A glutamine near the end of a helix is the landmark of this site on the target, an NlpC/P60 domain-containing protein. The starting design, a 66-residue minibinder with three helices, meets it with both packing and hydrogen bonds. Every structure and outcome described here is a model's prediction, not a laboratory measurement.

Target: MFAIATLMALVQQVSGTPYISGGDSPAGTDCSGLASWVSNMATGRPVYGDRFNTGNQERALLARGFKYGTQPGALVIGWNSGHTAVTLPDGTAVSSGEGGHGVKIGGGGAYQRQFSHHMYLPMEPEAPQDAPMDPFAPRHPRRSIRWPPRHPSN

Starting design: MTFKEIFAKYGPYNKKTYELYRKYRLTRRQHLLLIRARLQGLKKSKKNKKALEAYKAFYEFWKSLN

Co-folded model of the target and the binder:
Amino acid sequence: MFAIATLMALVQQVSGTPYISGGDSPAGTDCSGLASWVSNMATGRPVYGDRFNTGNQERALLARGFKYGTQPGALVIGWNSGHTAVTLPDGTAVSSGEGGHGVKIGGGGAYQRQFSHHMYLPMEPEAPQDAPMDPFAPRHPRRSIRWPPRHPSN
Amino acid sequence: MTFKEIFAKYGPYNKKTYELYRKYRLTRRQHLLLIRARLQGLKKSKKNKKALEAYKAFYEFWKSLN
């Protein structure tokens, strides 16, 4: 649950980034830059930096802990020599460069027929110790609180 | 600075981004990663000086938590 939430927050934050070949910043990116961003976030790395391209993507994803093939409910990245795209654990597709767009949610995803390579990251079950952090969240009763019997107010 | 103090000073400087972070109930580390990415974009523009200050303050808040 937190893994999908993290990735969804990222793709929404970067959605609309213009297509720029070789880019790796909010100013622009390309197909493999987007895949690099998603795989970086999924593995707790800074989003920008240490990007790959389709030519060295296999080695980079192995170094980030990805495995060959696909797995249901995993983060999946598919590619060939000219393009790459992502399918998030809930099936949401994300890419850069499809249909003349920059980064967008939608498109063909990682399972497009054109892709001959796939790697996936097994998304771990949510660790219960990492509570969500919203500093404005209402206080939660974390233990039973015994109240004295209620009496009508005057 | 506490979060309340930063919020009082800068508000939800970018309300859409703030609501996004709340919607997904992100962890400390996840906040830091997303805010760092935002800061990299803001550092490239002179017109974003107040936004840069706000996001730096929010970054330092999240960084200071254990």

That glutamine is the target's Gln13. Each candidate mutates the best binder so far, called the incumbent, and is compared with it.

## Positions 34 and 36

Q: Is binding preserved when leucine 34 changes to asparagine and arginine 36 to tryptophan?

A: No, predicted binding is reduced. The binder's Leu34, in helix 2, rests against the target's Ala9, Leu10, Gln13 and Met41, while its Arg36 only grazes target Pro46. The candidate cannot be placed reliably. A polar asparagine may suit this largely hydrophobic patch poorly, but either mutation could be responsible.

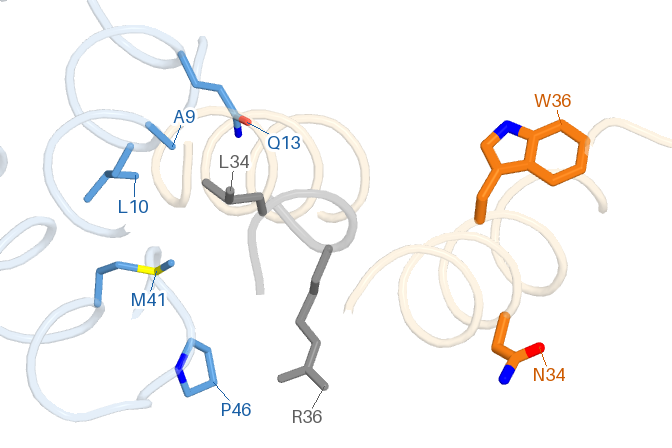
Leucine 34 to asparagine and arginine 36 to tryptophan, overlaid on the earlier pose, with old side chains gray, new ones orange and target residues, including Leu10, Gln13 and Pro46, blue. In every panel, a dashed line is a polar contact in that particular model; the description keeps to bonds found in a majority of the models.

## Position 7

Q: What is the expected affinity change for phenylalanine 7 to methionine?

A: None to speak of. Both hydrophobic side chains reach from helix 1 to the target's Phe136, so one seems to stand in for the other. The starting design remains the incumbent.

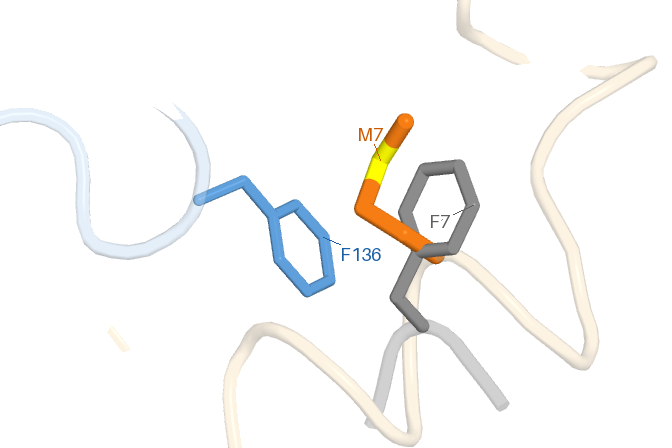
Phenylalanine 7 to methionine, beside target Phe136.

## Positions 18 and 33

Q: Is complex formation favoured or disfavoured by tyrosine 18 to phenylalanine with leucine 33 to alanine?

A: Favoured in the prediction, and this candidate becomes the incumbent. In helix 2, Leu33 lies against target Met41, whereas Ala33 meets target Phe2. Position 18, in helix 1, trades a faint contact with target Asp134 for one with Phe136.

The binder shifts, and its Gln40 gains hydrogen bonds to the backbone of target Val47 and Tyr48, although its Tyr21 loses one to target Gln13. The smaller alanine may allow this reseating, but the two mutations arrive together.

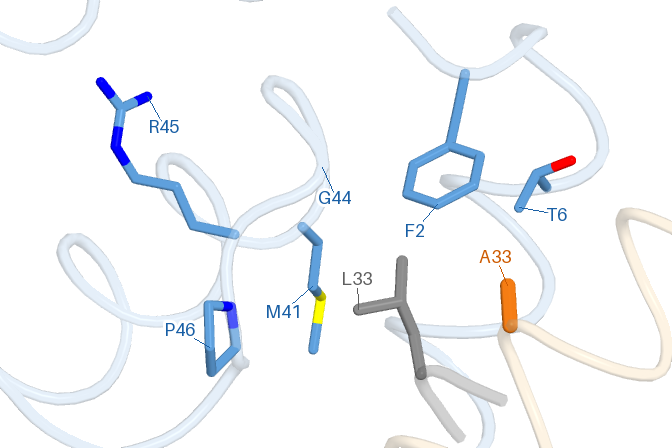
Leucine 33 to alanine, near target Phe2, Thr6 and Met41.

## Positions 31 and 65

Q: Are histidine 31 to arginine and leucine 65 to alanine harmful or helpful to the complex?

A: Very harmful, the model predicts. His31 in helix 2 brushes target Met133, and Leu65 in helix 3 sits against target Met133 and Pro141. No dependable arrangement emerges for the candidate. Lost hydrophobic surface and an added long, charged side chain are both plausible causes.

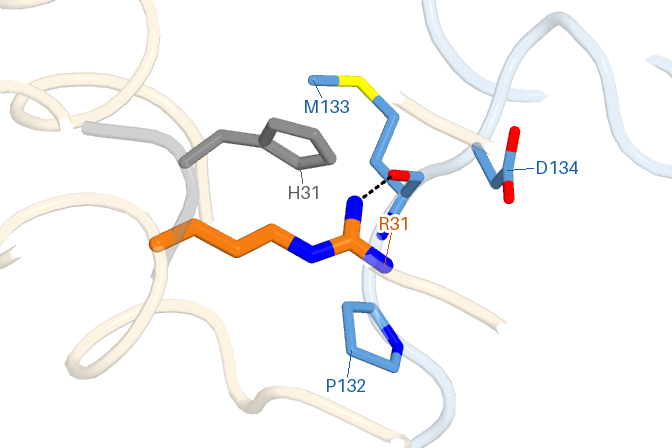
Histidine 31 to arginine, near target Pro132, Met133 and Asp134.

## Positions 34 and 40

Q: Does binding survive leucine 34 to arginine with glutamine 40 to valine?

A: Predicted binding falls sharply, and the binder's placement becomes uncertain. Both mutations are in helix 2. Arginine brings a charge where leucine covers target Ala9 and Leu10, and valine's side chain cannot hydrogen bond to the backbone of target Val47 and Tyr48. Either could account for the drop.

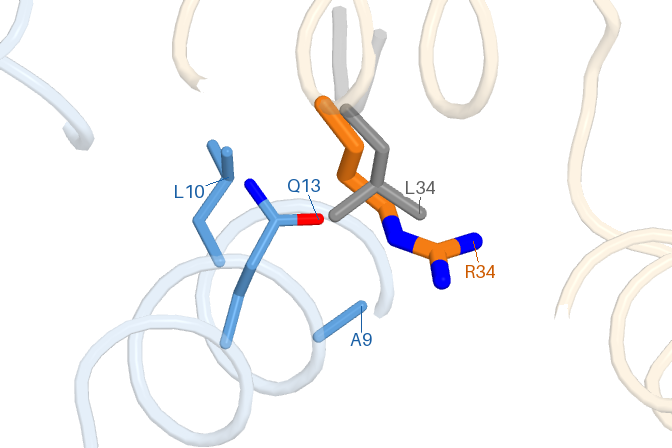
Leucine 34 to arginine, overlaid on the earlier pose beside target Ala9, Leu10 and Gln13.

## Position 27

Q: How is affinity expected to change with threonine 27 to arginine?

A: A large decrease. Thr27, in the loop between the binder's first two helices, tucks against target Asp130 and Ala131. Arginine might seem a good partner for an aspartate, yet the model finds no convincing complex, perhaps because this turn needs a compact side chain.

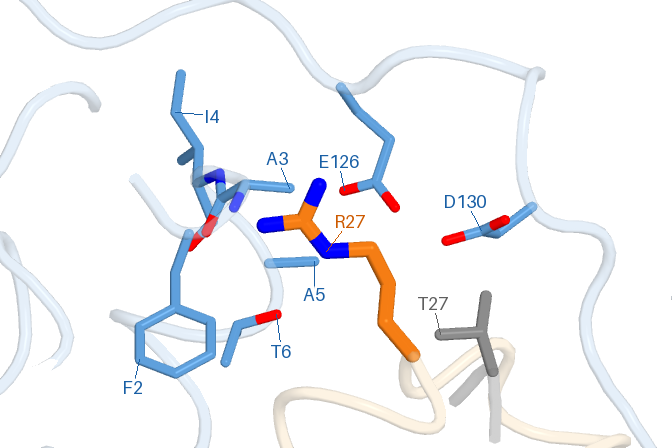
Threonine 27 to arginine, overlaid on the earlier pose near target Phe2, Glu126 and Asp130.

## Position 33

Q: Does alanine 33 to tryptophan favour or disfavour complex formation?

A: It is predicted to disfavour it. Alanine fits against target Phe2, while tryptophan leaves the docking unresolved. Together with the earlier gain when alanine replaces leucine, this suggests that there is little room at this spot on helix 2.

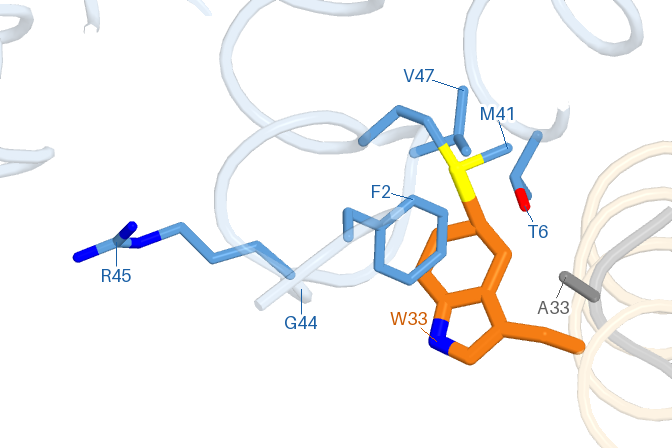
Alanine 33 to tryptophan, near target Phe2, Met41 and Val47.

## Position 4

Q: Is lysine 4 to tryptophan harmful or helpful to the complex?

A: Harmful, as modelled. Lys4 in helix 1 leans on target Phe136. Two aromatic rings could in principle stack, but the candidate yields no trustworthy structure of the complex, and the contacts do not explain why.

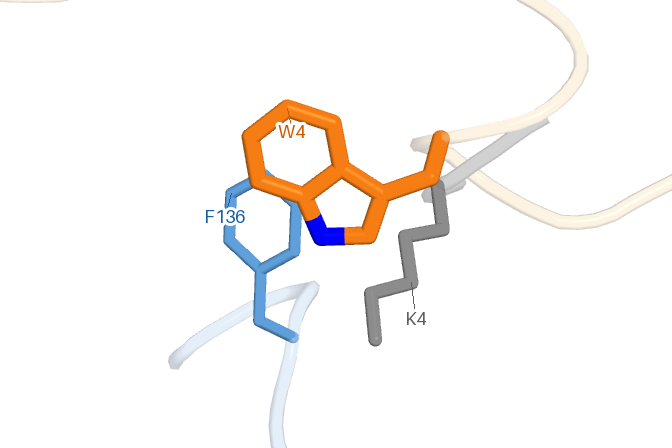
Lysine 4 to tryptophan, overlaid on the earlier pose beside target Phe136.

## Positions 21 and 41

Q: Is binding preserved with tyrosine 21 to isoleucine and glycine 41 to serine?

A: No, it is predicted to be much weaker. Tyr21 in helix 1 skims target Pro135, and Gly41 in helix 2 just reaches target Pro26 and Tyr48. The new contacts cannot be assigned with confidence. Losing the ring or crowding the space beside glycine could each matter.

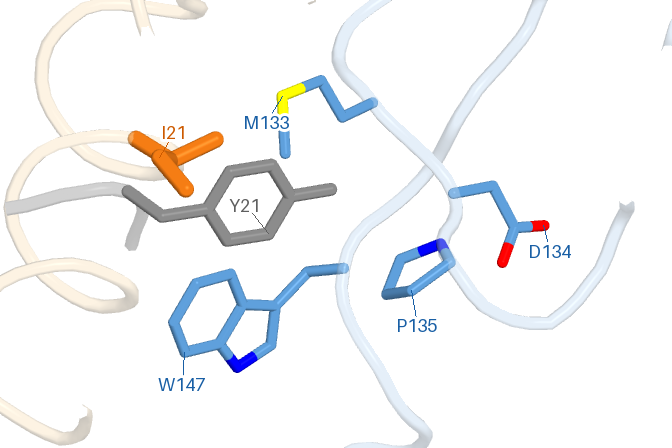
Tyrosine 21 to isoleucine, near target Asp134, Pro135 and Trp147.

## Positions 16 and 40

Q: What affinity change is expected from lysine 16 to leucine with glutamine 40 to tryptophan?

A: A steep decrease. Lys16 in helix 1 hydrogen bonds to the backbone of target Gln13, as the binder's Gln40 does to that of target Val47 and Tyr48. The candidate has no clear docking position, possibly because it trades these polar groups for more hydrophobic ones.

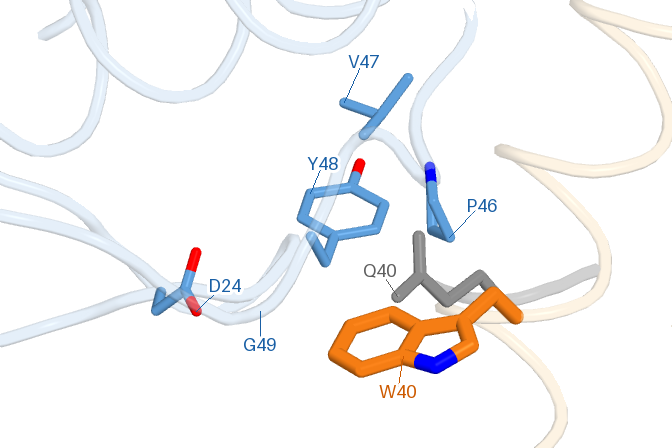
Glutamine 40 to tryptophan, near target Pro46, Val47 and Tyr48.

## Position 21

Q: Is complex formation favoured or disfavoured by tyrosine 21 to arginine?

A: Strongly disfavoured in the model. Tyrosine's slight contact with target Pro135 hardly explains why arginine leaves no reliable complex. Both candidates that remove this tyrosine fare badly, so its ring may help support the binder's own shape.

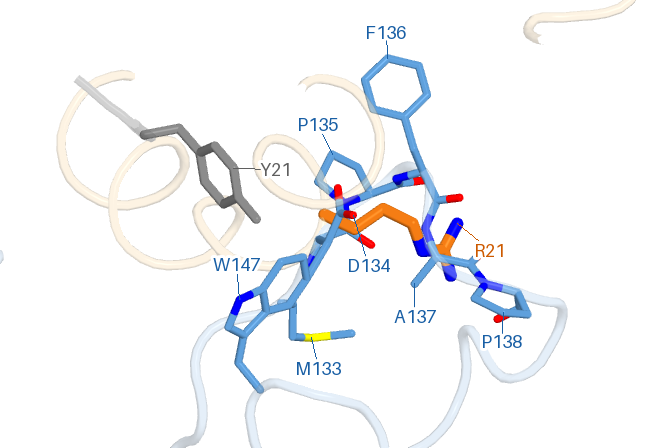
Tyrosine 21 to arginine, overlaid on the earlier pose near target Asp134, Pro135 and Phe136.

## Position 25

Q: Does arginine 25 to isoleucine harm or help the complex?

A: It is predicted to do considerable harm. Arg25, in the binder's loop, makes only glancing contact with target Pro132, and the isoleucine version cannot be positioned with confidence. The contacts offer little explanation, though a branched side chain might distort the turn.

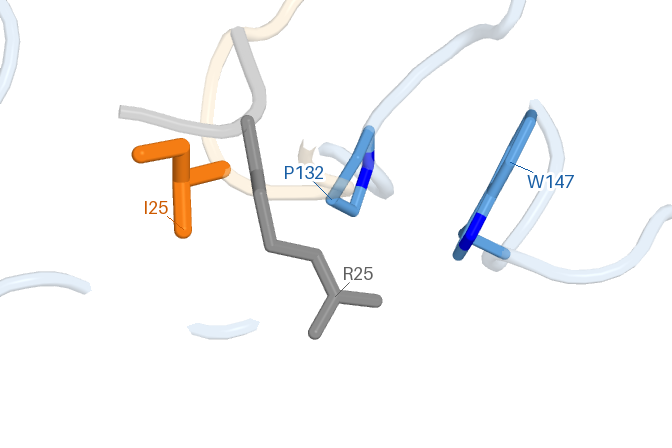
Arginine 25 to isoleucine, overlaid on the earlier pose near target Pro132 and Trp147.

## Position 7 revisited

Q: Is binding preserved by phenylalanine 7 to methionine in the present incumbent?

A: Preserved and improved, according to the prediction, so Met7 is carried forward. Phenylalanine contacts target Phe136, whereas methionine has no consistent partner on the target. Elsewhere, the binder's Phe18 and Arg22 settle against target Pro135 and Asp134, respectively, and its Tyr21 regains the hydrogen bond to target Gln13. Its Leu34 and Gln40 lose some packing.

The benefit seems indirect. It also depends on context, since the same mutation is neutral in the starting design.

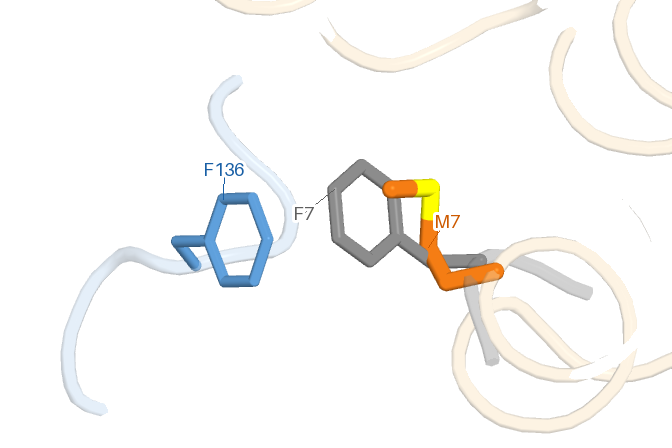
Phenylalanine 7 to methionine, shown with target Phe136.

## Positions 23 and 40

Q: What is the expected affinity change for lysine 23 to tyrosine with glutamine 40 to methionine?

A: A large decrease, with no dependable fit to the target. Lys23 in helix 1 scarcely reaches target Gln12, while the binder's Gln40 hydrogen bonds to the backbone of target Tyr48. Methionine is similar in size to glutamine but lacks its amide. That loss may be the cause, although the new tyrosine could also contribute.

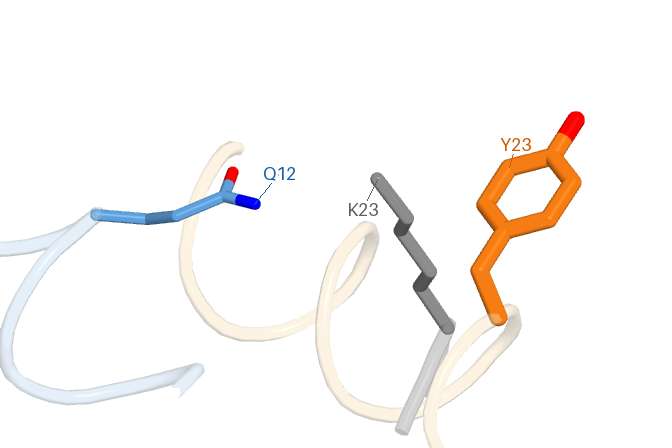
Lysine 23 to tyrosine, overlaid on the earlier pose beside target Gln12.

## Position 45

Q: Does serine 45 to aspartate favour or disfavour complex formation?

A: The model favours it, making this the incumbent. Neither side chain, on helix 2, holds a steady contact with the target, though the binder's Arg25 now packs against target Pro132. Aspartate might offset the charge of the binder's neighbouring lysines, but the contacts do not settle the matter.

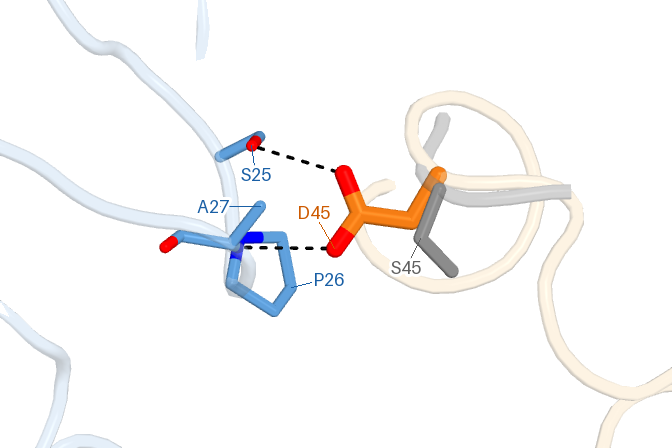
Serine 45 to aspartate, near target Ser25, Pro26 and Ala27.

## Position 18

Q: Is phenylalanine 18 to tyrosine harmful or helpful to the complex?

A: Neither, as the prediction is roughly neutral. Phenylalanine in helix 1 meets target Pro135 and Phe136, while tyrosine keeps only the Pro135 contact. The added hydroxyl appears to matter little, and the incumbent keeps Phe18.

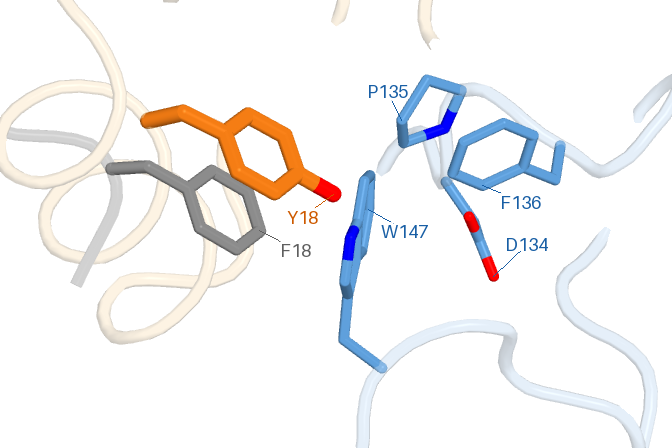
Phenylalanine 18 to tyrosine, near target Pro135 and Phe136.

## Positions 14 and 18

Q: Is binding preserved when asparagine 14 changes to isoleucine and phenylalanine 18 to tyrosine?

A: Preserved and greatly improved in the prediction, and both mutations are kept. Position 14, in helix 1, has no stable target contact before or after. The binder shifts, and its ring at position 18 moves from target Pro135 and Phe136 to Trp147. The binder's Lys16 gains a hydrogen bond to the backbone of target Gln12, and its Thr17 gains one to target Gln13. Its Tyr21 gives up a hydrogen bond to target Gln13 and rests on target Asp134.

Since Tyr18 alone is neutral, the gain points to Ile14, at least alongside that tyrosine. It may act by adjusting how helix 1 sits.

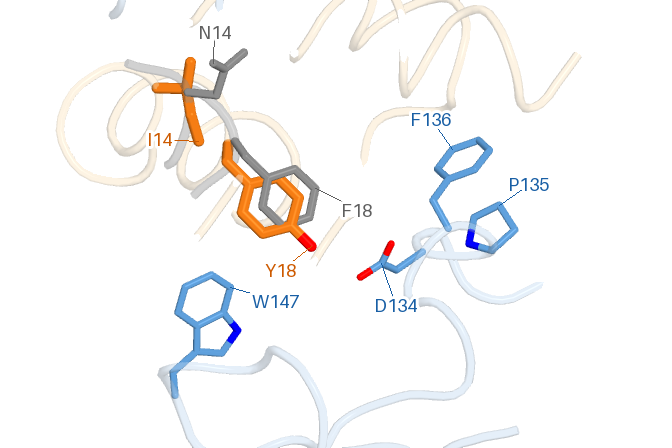
Asparagine 14 to isoleucine and phenylalanine 18 to tyrosine, shown with target Pro135, Phe136 and Trp147.

## What this target wants

The last candidate is the best overall and is predicted to bind far better than the start. It carries phenylalanine 7 to methionine, asparagine 14 to isoleucine, leucine 33 to alanine and serine 45 to aspartate.

Final design: MTFKEIMAKYGPYIKKTYELYRKYRLTRRQHLALIRARLQGLKKDKKNKKALEAYKAFYEFWKSLN

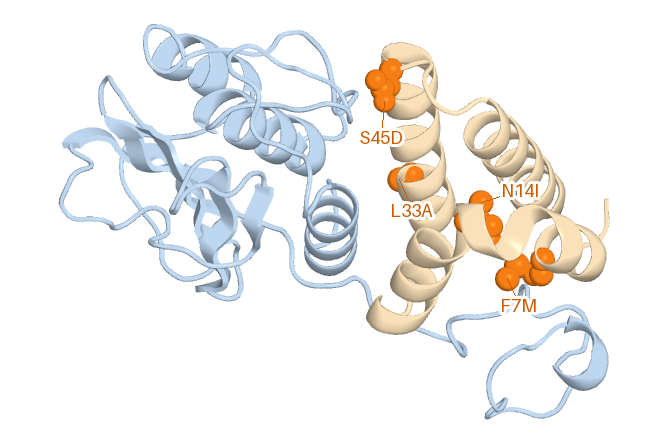
The final complex, with the target pale blue, the binder pale orange and side chains that differ from the start as orange spheres.

The predictions favour hydrophobic cover along the target helix from Ala5 to Gln13, supplied by the binder's Leu20, Tyr24, Leu26 and Leu34. Polar residues border that patch, with binder Lys16, Thr17 and Gln30 hydrogen bonding to target Gln12, Gln13 and Thr6, respectively. Among the target's loops, the backbone of Val47 and Tyr48 pairs with binder Gln40. The target's Trp147 meets binder Tyr18, and its Phe136 meets the bulky, hydrophobic binder residues Trp62 and Leu65.

Within the binder, the predictions also favour a small residue at 33 and keeping Lys4, Tyr21, Arg25 and Thr27. Met7, Ile14 and Asp45 each appear to help without a steady target contact when introduced, although Asp45 ends up against target Pro26.

They weigh against tryptophan at 4 or 33, arginine at 21 or 27, and isoleucine at 25. Every candidate that replaces Leu34 or Gln40 also fares worse, always with a second mutation present, so the predictions tentatively favour keeping both the leucine and the glutamine.